The target is a T9SS type A sorting domain-containing protein from Hymenobacter sp.

Target sequence: VAGYLIPTRVLATQSQQQRDEMVELYPNPASTELTVRLPVSSKTPVQVSLLTVLGKTVQTTAIASGQLQQGAKLNLSDVANGLYIVQLRSSAGTFTKRVVIQH

Starting nanobody, numbered sequentially along the chain: QVQLQESGGGLVQAGGSLRLSCAASGRTGSLDYNGWYRQAPGKERELVATILRSGGTIYADSVRGRFTIARDNAKNTVYLQMNSLNPEDTAVYYCNAIQFKSNSDDFDAYWGQGTQVTVSS

A model of the two together, with the target as the first chain:
């Protein structure tokens, strides 16, 4: 889906961009381990998913927001090289950030 | 808004080489990634190699050291040099490009029609 119409896209993009900027991922590129930080409180564990650019979910796990605030580690040992999106779904909203995985 | 055309596939003996080309037309100046995926019969499409806007490259582990991706900005063309081919490299090779919009959760993906590479033993 091409989403480049300025009025709607600019408003939604600014809101989503602000949320996505709260996500810290390191290292990027990542190899066997990725640290994910999100300084957001959530009543329920945050669903953290790793998706390919083809839309396939490769990993998903639930992580307490306190762990994410400090930096949660994801094991990438079984993840193939490529471009991925880390998606965090919380009660406060959905956050995404791209990462390169290269062993 | 971007069209991709692959060429260069074919039949080659094990140990041989092929060079694939992917010519891009349309709004190619905004592509964040441009490269190659492949799909063998009965398998899922997998990354082979891609080149980033910055010039950095990503390779699948199975092709590192044998395949090289390069970009010719003047021709809007990405090349995949495939050396030391073996029968496990047999697949349809698809050119792919990714254009991120304003953040990492929204993007357009473009695909070529595919070019067959067959490596005989």
């Amino acid at each position: 889906v091409a989403g480049y119409l300025i009025p709607t896209r600019v408003l939604a993009t600014q809101s989503q961009q602000q949320r996505d900027e709260m996500v810290e991922l390191y290292p990027n590129p990542a190899s066997t381990e990725l640290t994910v930080r999100l300084p957001v409180s959530s009543k329920t564990p945050v669903q953290v998913s790793l998706l390919t650019v083809l839309g396939k979910t490769v990993q998903t796990t639930a992580i307490a927001s306190g762990q994410l605030q400090q930096g949660a580690k994801l094991n990438l040992s079984d993840v193939a090289n490529g471009l991925y999106i880390v998606q965090l779904r919380s009660s406060a909203g959905t956050f995404t950030k791209r990462v390169v995985i290269q062993h | 808004q971007v069209q991709l055309q692959e060429s260069g596939g074919g039949l080659v003996q094990a140990g041989g080489s092929l060079r694939l080309s992917c010519a891009a037309s349309g709004r190619t100046g905004s592509l964040d990634y441009n490269g190659w995926y492949r799909q063998a019969p009965g398998k899922e499409r997998e990354l082979v190699a891609t080149i980033l806007r910055s010039g950095g490259t990503i390779y699948a582990d199975s092709v590192r050291g044998r395949f090289t991706i390069a970009r010719d900005n003047a021709k809007n063309t990405v090349y995949l040099q495939m050396n030391s081919l073996n029968p496990e490299d047999t697949a349809v090779y698809y050119c792919n490009a990714i254009q991120f919009k304003s953040n990492s959760d929204d993007f357009d993906a473009y695909w070529g029609q595919g070019t067959q590479v067959t490596v005989s033993s």

All structures here, and all verdicts on whether binding rises, falls or holds, are computed rather than measured.

## Round 1: A109L

A109, in the binder's CDR3 loop, has no consistent target contact. Does A109L strengthen or weaken the complex?

Result: It is predicted to strengthen it, and joins the parent sequence. Leucine grazes target V53 and L54, so its longer side chain probably covers a little more of this hydrophobic patch.

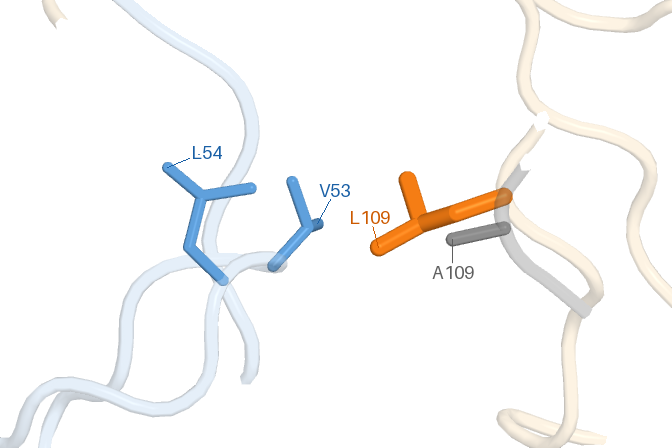
A109L beside target V53 and L54, with the old side chain gray, the new one orange and target residues blue. Only one of the repeated predictions is pictured each time, with dashes for its possible hydrogen bonds; a bond that most other predictions lack is treated as absent in the text.

## Round 2: T57Y

Binder T57, in CDR2, just brushes target Q102. How does T57Y alter recognition of the target?

Result: Predicted recognition worsens sharply, and T57 stays. No reliable binding pose emerges, perhaps because this position cannot accommodate a large ring.

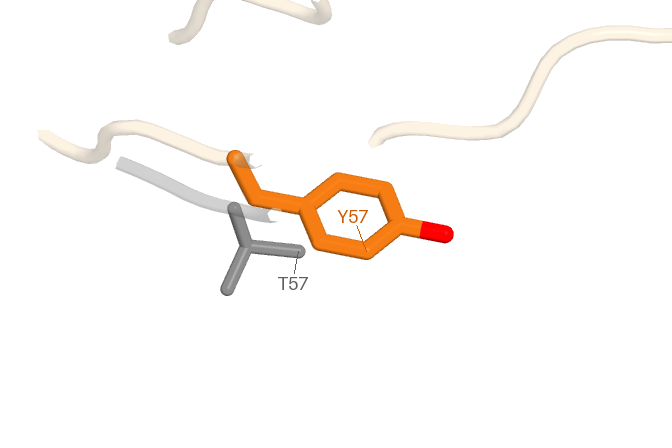
T57Y, with no target residue near enough to draw.

## Round 3: F100W

In CDR3, binder F100 rests against target L83 and R98. Does the F100W variant retain, exceed or fall short of the parent sequence's binding?

Result: It falls short in the prediction and is dropped. The variant cannot be placed with confidence; tryptophan may be too bulky for the space phenylalanine fills.

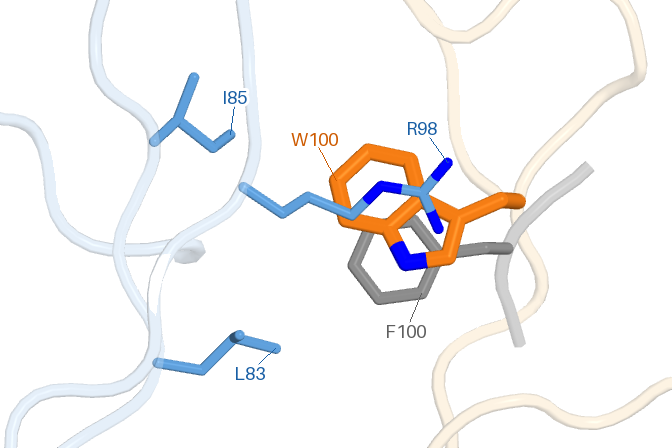
F100W with target L83, I85 and R98.

## Round 4: D105H

Binder D105, in CDR3, lies against target T96 and K97 and hydrogen-bonds to T96, but sits near the target's similarly negative D20. Does D105H strengthen or weaken the complex?

Result: It greatly weakens the modelled complex, so D105 stays. There is no dependable pose to inspect, but a poorly fitting ring might outweigh any relief from charge repulsion.

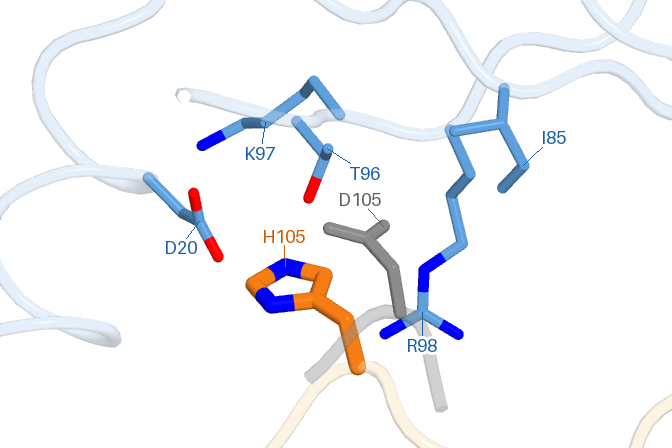
D105H laid onto the earlier pose, with target D20, I85, T96, K97 and R98.

## Round 5: Y33N and F107T

The binder's Y33, in CDR1, leans on target L83, while its F107, in CDR3, covers target V53. How do Y33N and F107T together alter recognition?

Result: Computed recognition is far worse, and neither is kept. The binder finds no convincing pose. Trading two rings for small polar groups probably costs hydrophobic packing, though the blame cannot be divided.

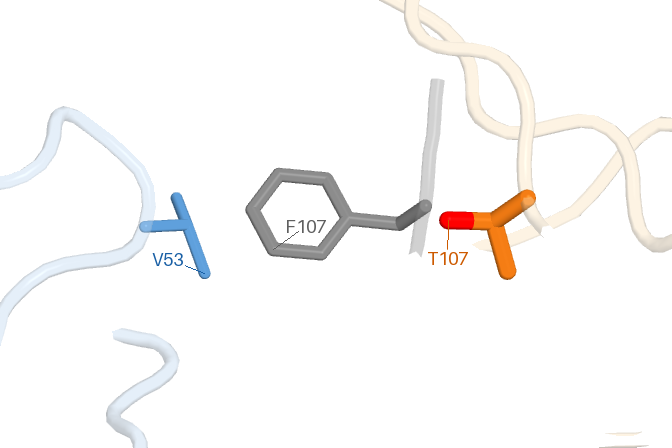
F107T laid onto the earlier pose, beside target V53.

## Round 6: F107Y

Binder F107 still sits against target V53. Does F107Y retain, exceed or fall short of the parent sequence's binding?

Result: Its predicted binding exceeds it, and Y107 is carried forward. Tyrosine contacts target V53 and I85 and hydrogen-bonds to the V53 backbone. The likely advantage is that it keeps the ring's packing while adding a hydroxyl with a partner in reach.

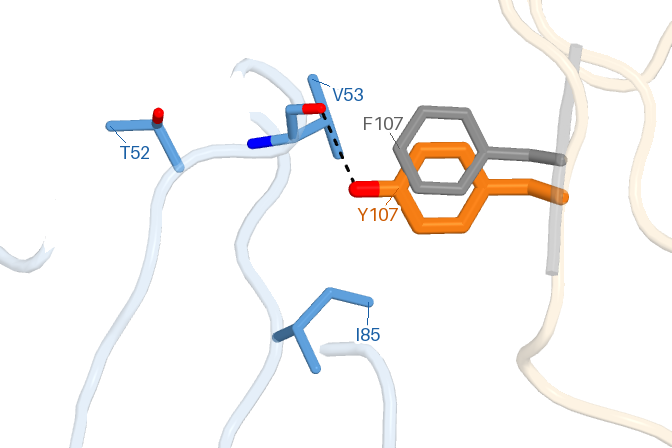
F107Y with target T52, V53 and I85.

## Round 7: Y33V and I98E

Binder Y33 meets target L83, and binder I98, in CDR3, meets target V53. Do Y33V and I98E strengthen or weaken the complex?

Result: They are predicted to weaken it severely and are discarded. No trustworthy pose remains. Burying a charge against valine could be costly, as could losing the ring at 33; this round cannot separate the two.

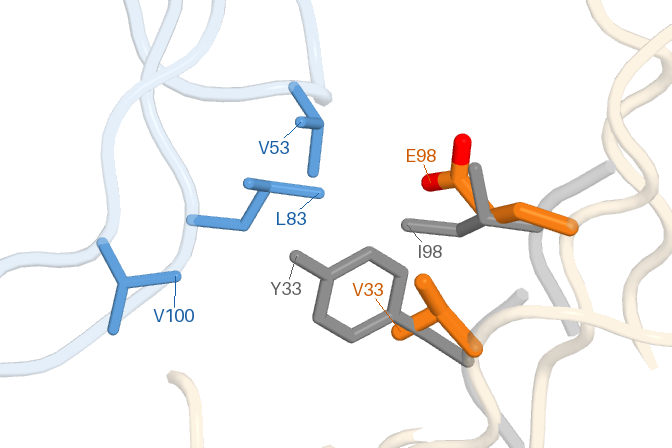
Y33V and I98E laid onto the earlier pose, with target V53, L83 and V100.

## Round 8: D105S

Binder D105, still near target D20, now touches target K97 and forms a salt bridge with R98. How does D105S alter recognition?

Result: Modelled recognition is essentially unchanged, and the parent sequence stands. Serine only skims target T96, and the pose shifts. Binder S104 settles against target T96, K97 and R98 but loses its backbone hydrogen bond to R98, while binder N103 leaves target Q17. New packing and reduced repulsion may offset the losses.

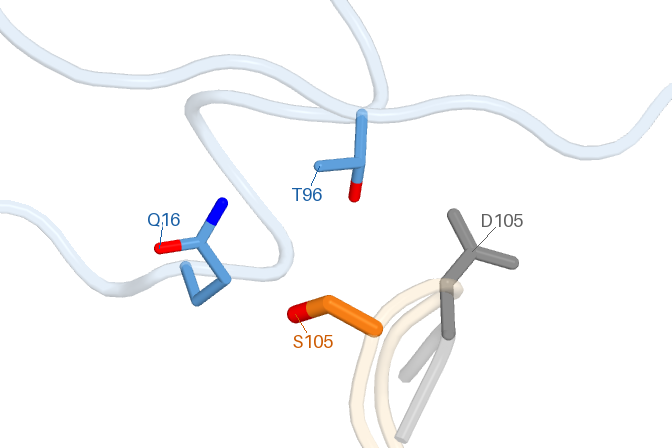
D105S with target Q16 and T96, the old binder laid onto the new pose.

## Round 9: S104T

Binder S104, in CDR3, makes a backbone hydrogen bond to target R98. Does S104T retain, exceed or fall short of the parent sequence's binding?

Result: It retains about the same predicted binding and is not adopted. Threonine makes the same bond, which plausibly depends little on an extra side-chain methyl group.

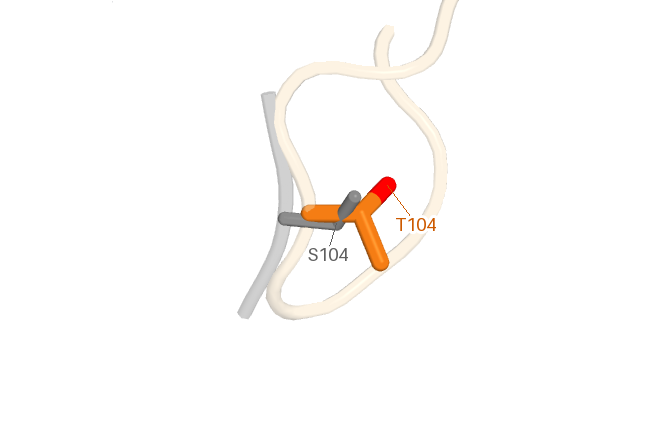
S104T, with no target residue close enough to show.

## Round 10: Y33W

The binder's Y33 rests on target L83. Does Y33W strengthen or weaken the complex?

Result: It weakens the computed complex, so tyrosine stays. Tryptophan keeps the L83 contact and also reaches target R98, so the contacts do not explain the decline.

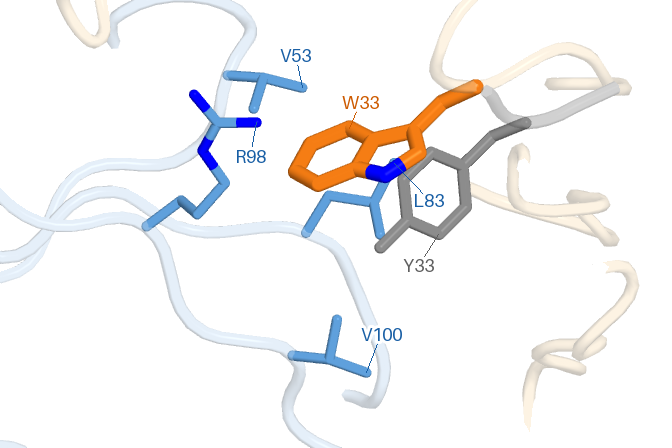
Y33W with target V53, L83, R98 and V100.

## Round 11: K101R

Binder K101, in CDR3, has no lasting contact with the target. How does K101R alter recognition?

Result: Predicted recognition is about the same, and K101 remains. Arginine finds no steady partner either. The pose shifts, bringing binder L109 against target L54 and taking binder N103 off target Q17, changes that may cancel out.

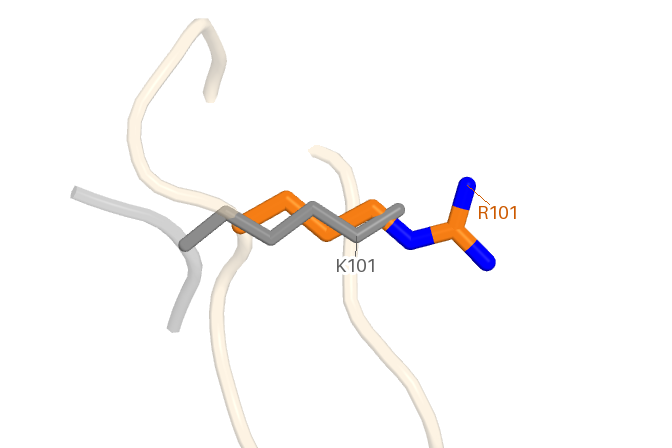
K101R, with no target residue within drawing range.

## Round 12: Y107H and L109D

Binder Y107 contacts target V53 and I85 and bonds to the V53 backbone; binder L109 lightly touches target V53 and L54. With Y107H and L109D, does the variant retain, exceed or fall short of the parent sequence's binding?

Result: It is expected to fall far short and is set aside. Its pose is uncertain. A more polar ring and a negative charge probably suit this hydrophobic patch poorly, though neither replacement is tested alone.

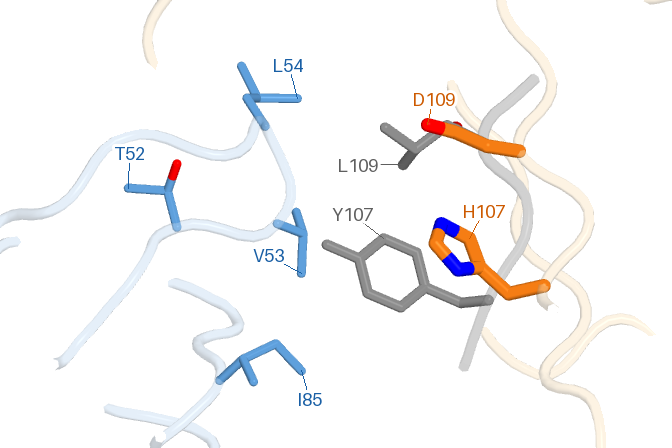
Y107H and L109D laid onto the earlier pose, with target T52, V53, L54 and I85.

## Round 13: N103G and D105E

In CDR3, binder N103 lies against target Q17. Binder D105 touches target K97 and pairs with R98, close to D20. Do N103G and D105E strengthen or weaken the complex?

Result: They strengthen the modelled complex, and both enter the parent sequence. G103 makes a backbone hydrogen bond to target Q17. E105 lies along target D20 and K97, keeps the R98 salt bridge and adds a hydrogen bond to that residue's backbone. Glycine's flexibility and glutamate's reach may both help, but neither can be credited alone.

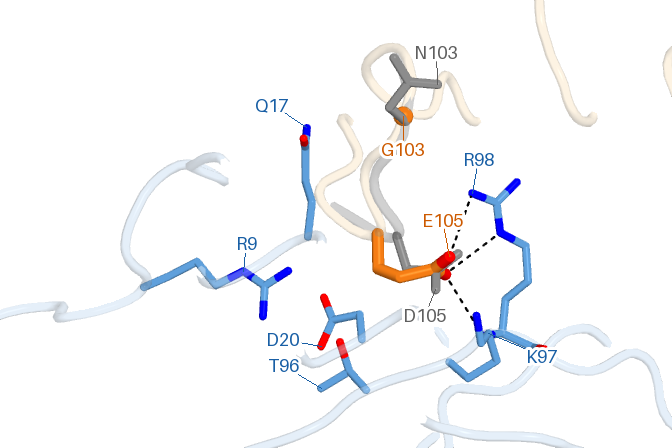
N103G and D105E with target R9, Q17, D20, T96, K97 and R98.

## Round 14: R53T and K101R

The binder's R53, in CDR2, has no stable target contact, and its K101 now grazes target L11. How do R53T and K101R alter recognition?

Result: Recognition is predicted to worsen, and both are dropped. Neither new residue steadily touches the target, so contacts explain little. K101R was neutral earlier, which points tentatively to R53T, although the parent sequence has since changed.

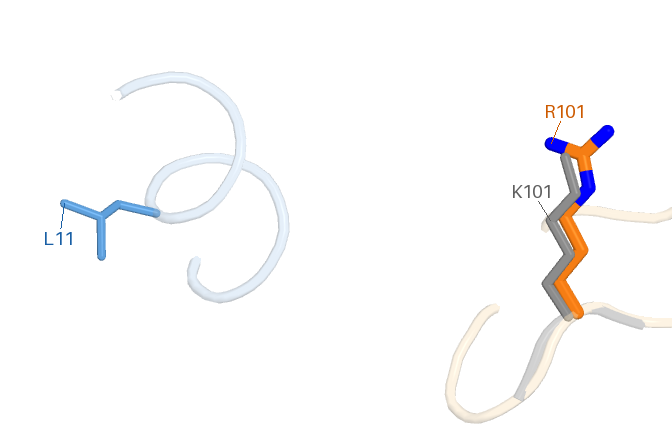
K101R beside target L11.

## Round 15: T57P and E105S

Binder T57 skims target Q102, while binder E105 contacts target D20 and K97 and holds R98 by a salt bridge and a hydrogen bond. With T57P and E105S, does the variant retain, exceed or fall short of the parent sequence's binding?

Result: Computed binding falls far short, and neither is kept. No reliable pose is found. Serine cannot form the salt bridge and proline restricts the backbone, so either could contribute.

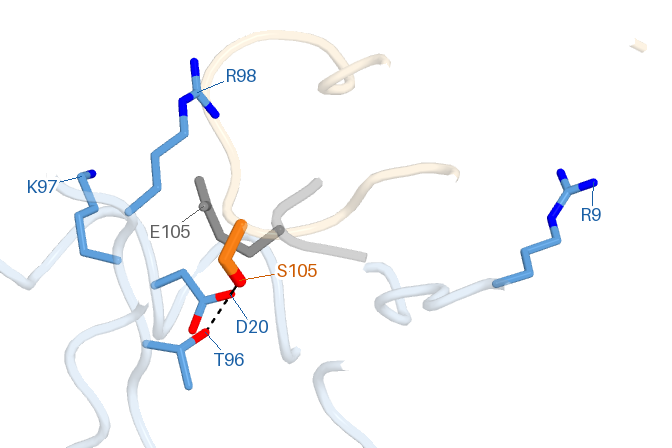
E105S with target R9, D20, T96, K97 and R98.

## Round 16: T57P

Binder T57 has only its glancing contact with target Q102. Does T57P alone strengthen or weaken the complex?

Result: It weakens the predicted complex, and threonine stays. Proline still brushes Q102. Elsewhere, binder F100 gains contact with target I85, while binder G103 loses its bond to target Q17, which may account for the decline. The loss is milder than in round 15, suggesting that E105S added harm there.

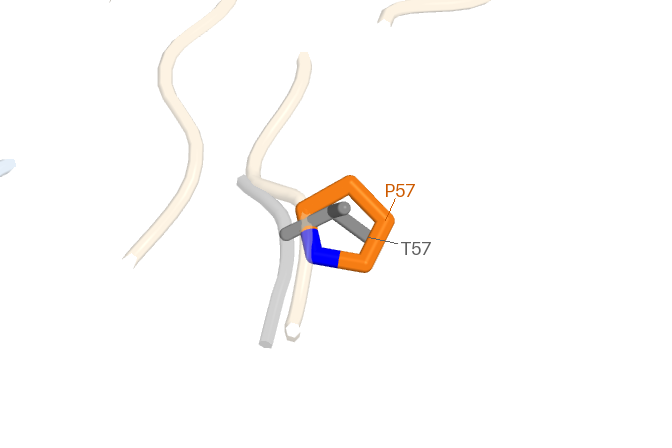
T57P, with no target residue near enough to appear.

## The final design

The best design carries N103G, D105E, F107Y and A109L. It is predicted to bind far better than the starting nanobody, with a confidently modelled interface.

Final sequence: QVQLQESGGGLVQAGGSLRLSCAASGRTGSLDYNGWYRQAPGKERELVATILRSGGTIYADSVRGRFTIARDNAKNTVYLQMNSLNPEDTAVYYCNAIQFKSGSEDYDLYWGQGTQVTVSS

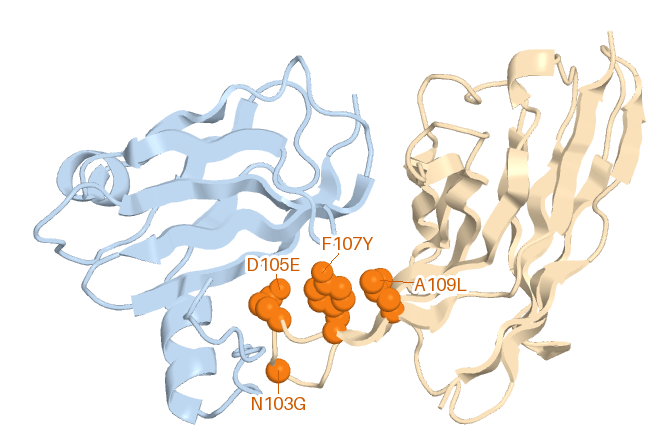
The final complex, with the target pale blue, the binder pale orange and side chains that differ from the start as orange spheres.

## What this target wants

The predictions favor hydrophobic cover for target V53, L54 and I85, supplied by binder Y37, I98, Y107 and W111, with leucine preferred to alanine nearby at 109. Tyrosine at 107 also bonds to the target backbone. Against target L83, they favor single aromatic rings at binder Y33 and F100.

The polar contacts favor acidic side chains facing basic ones: binder E105 with target R98, and binder E44 with target K56. E105 does best alongside G103, in a loop where binder G103, S104 and D106 hydrogen-bond to target Q17, R98 and A12, respectively. Binder I58, Y59 and D61 meet target N81, though they, like E44, are never varied.

The predictions argue against tryptophan at binder 33 or 100, histidine at 105, and tyrosine or proline at 57. They also disfavor paired replacements that put smaller, more polar or charged side chains against the target's hydrophobic surface.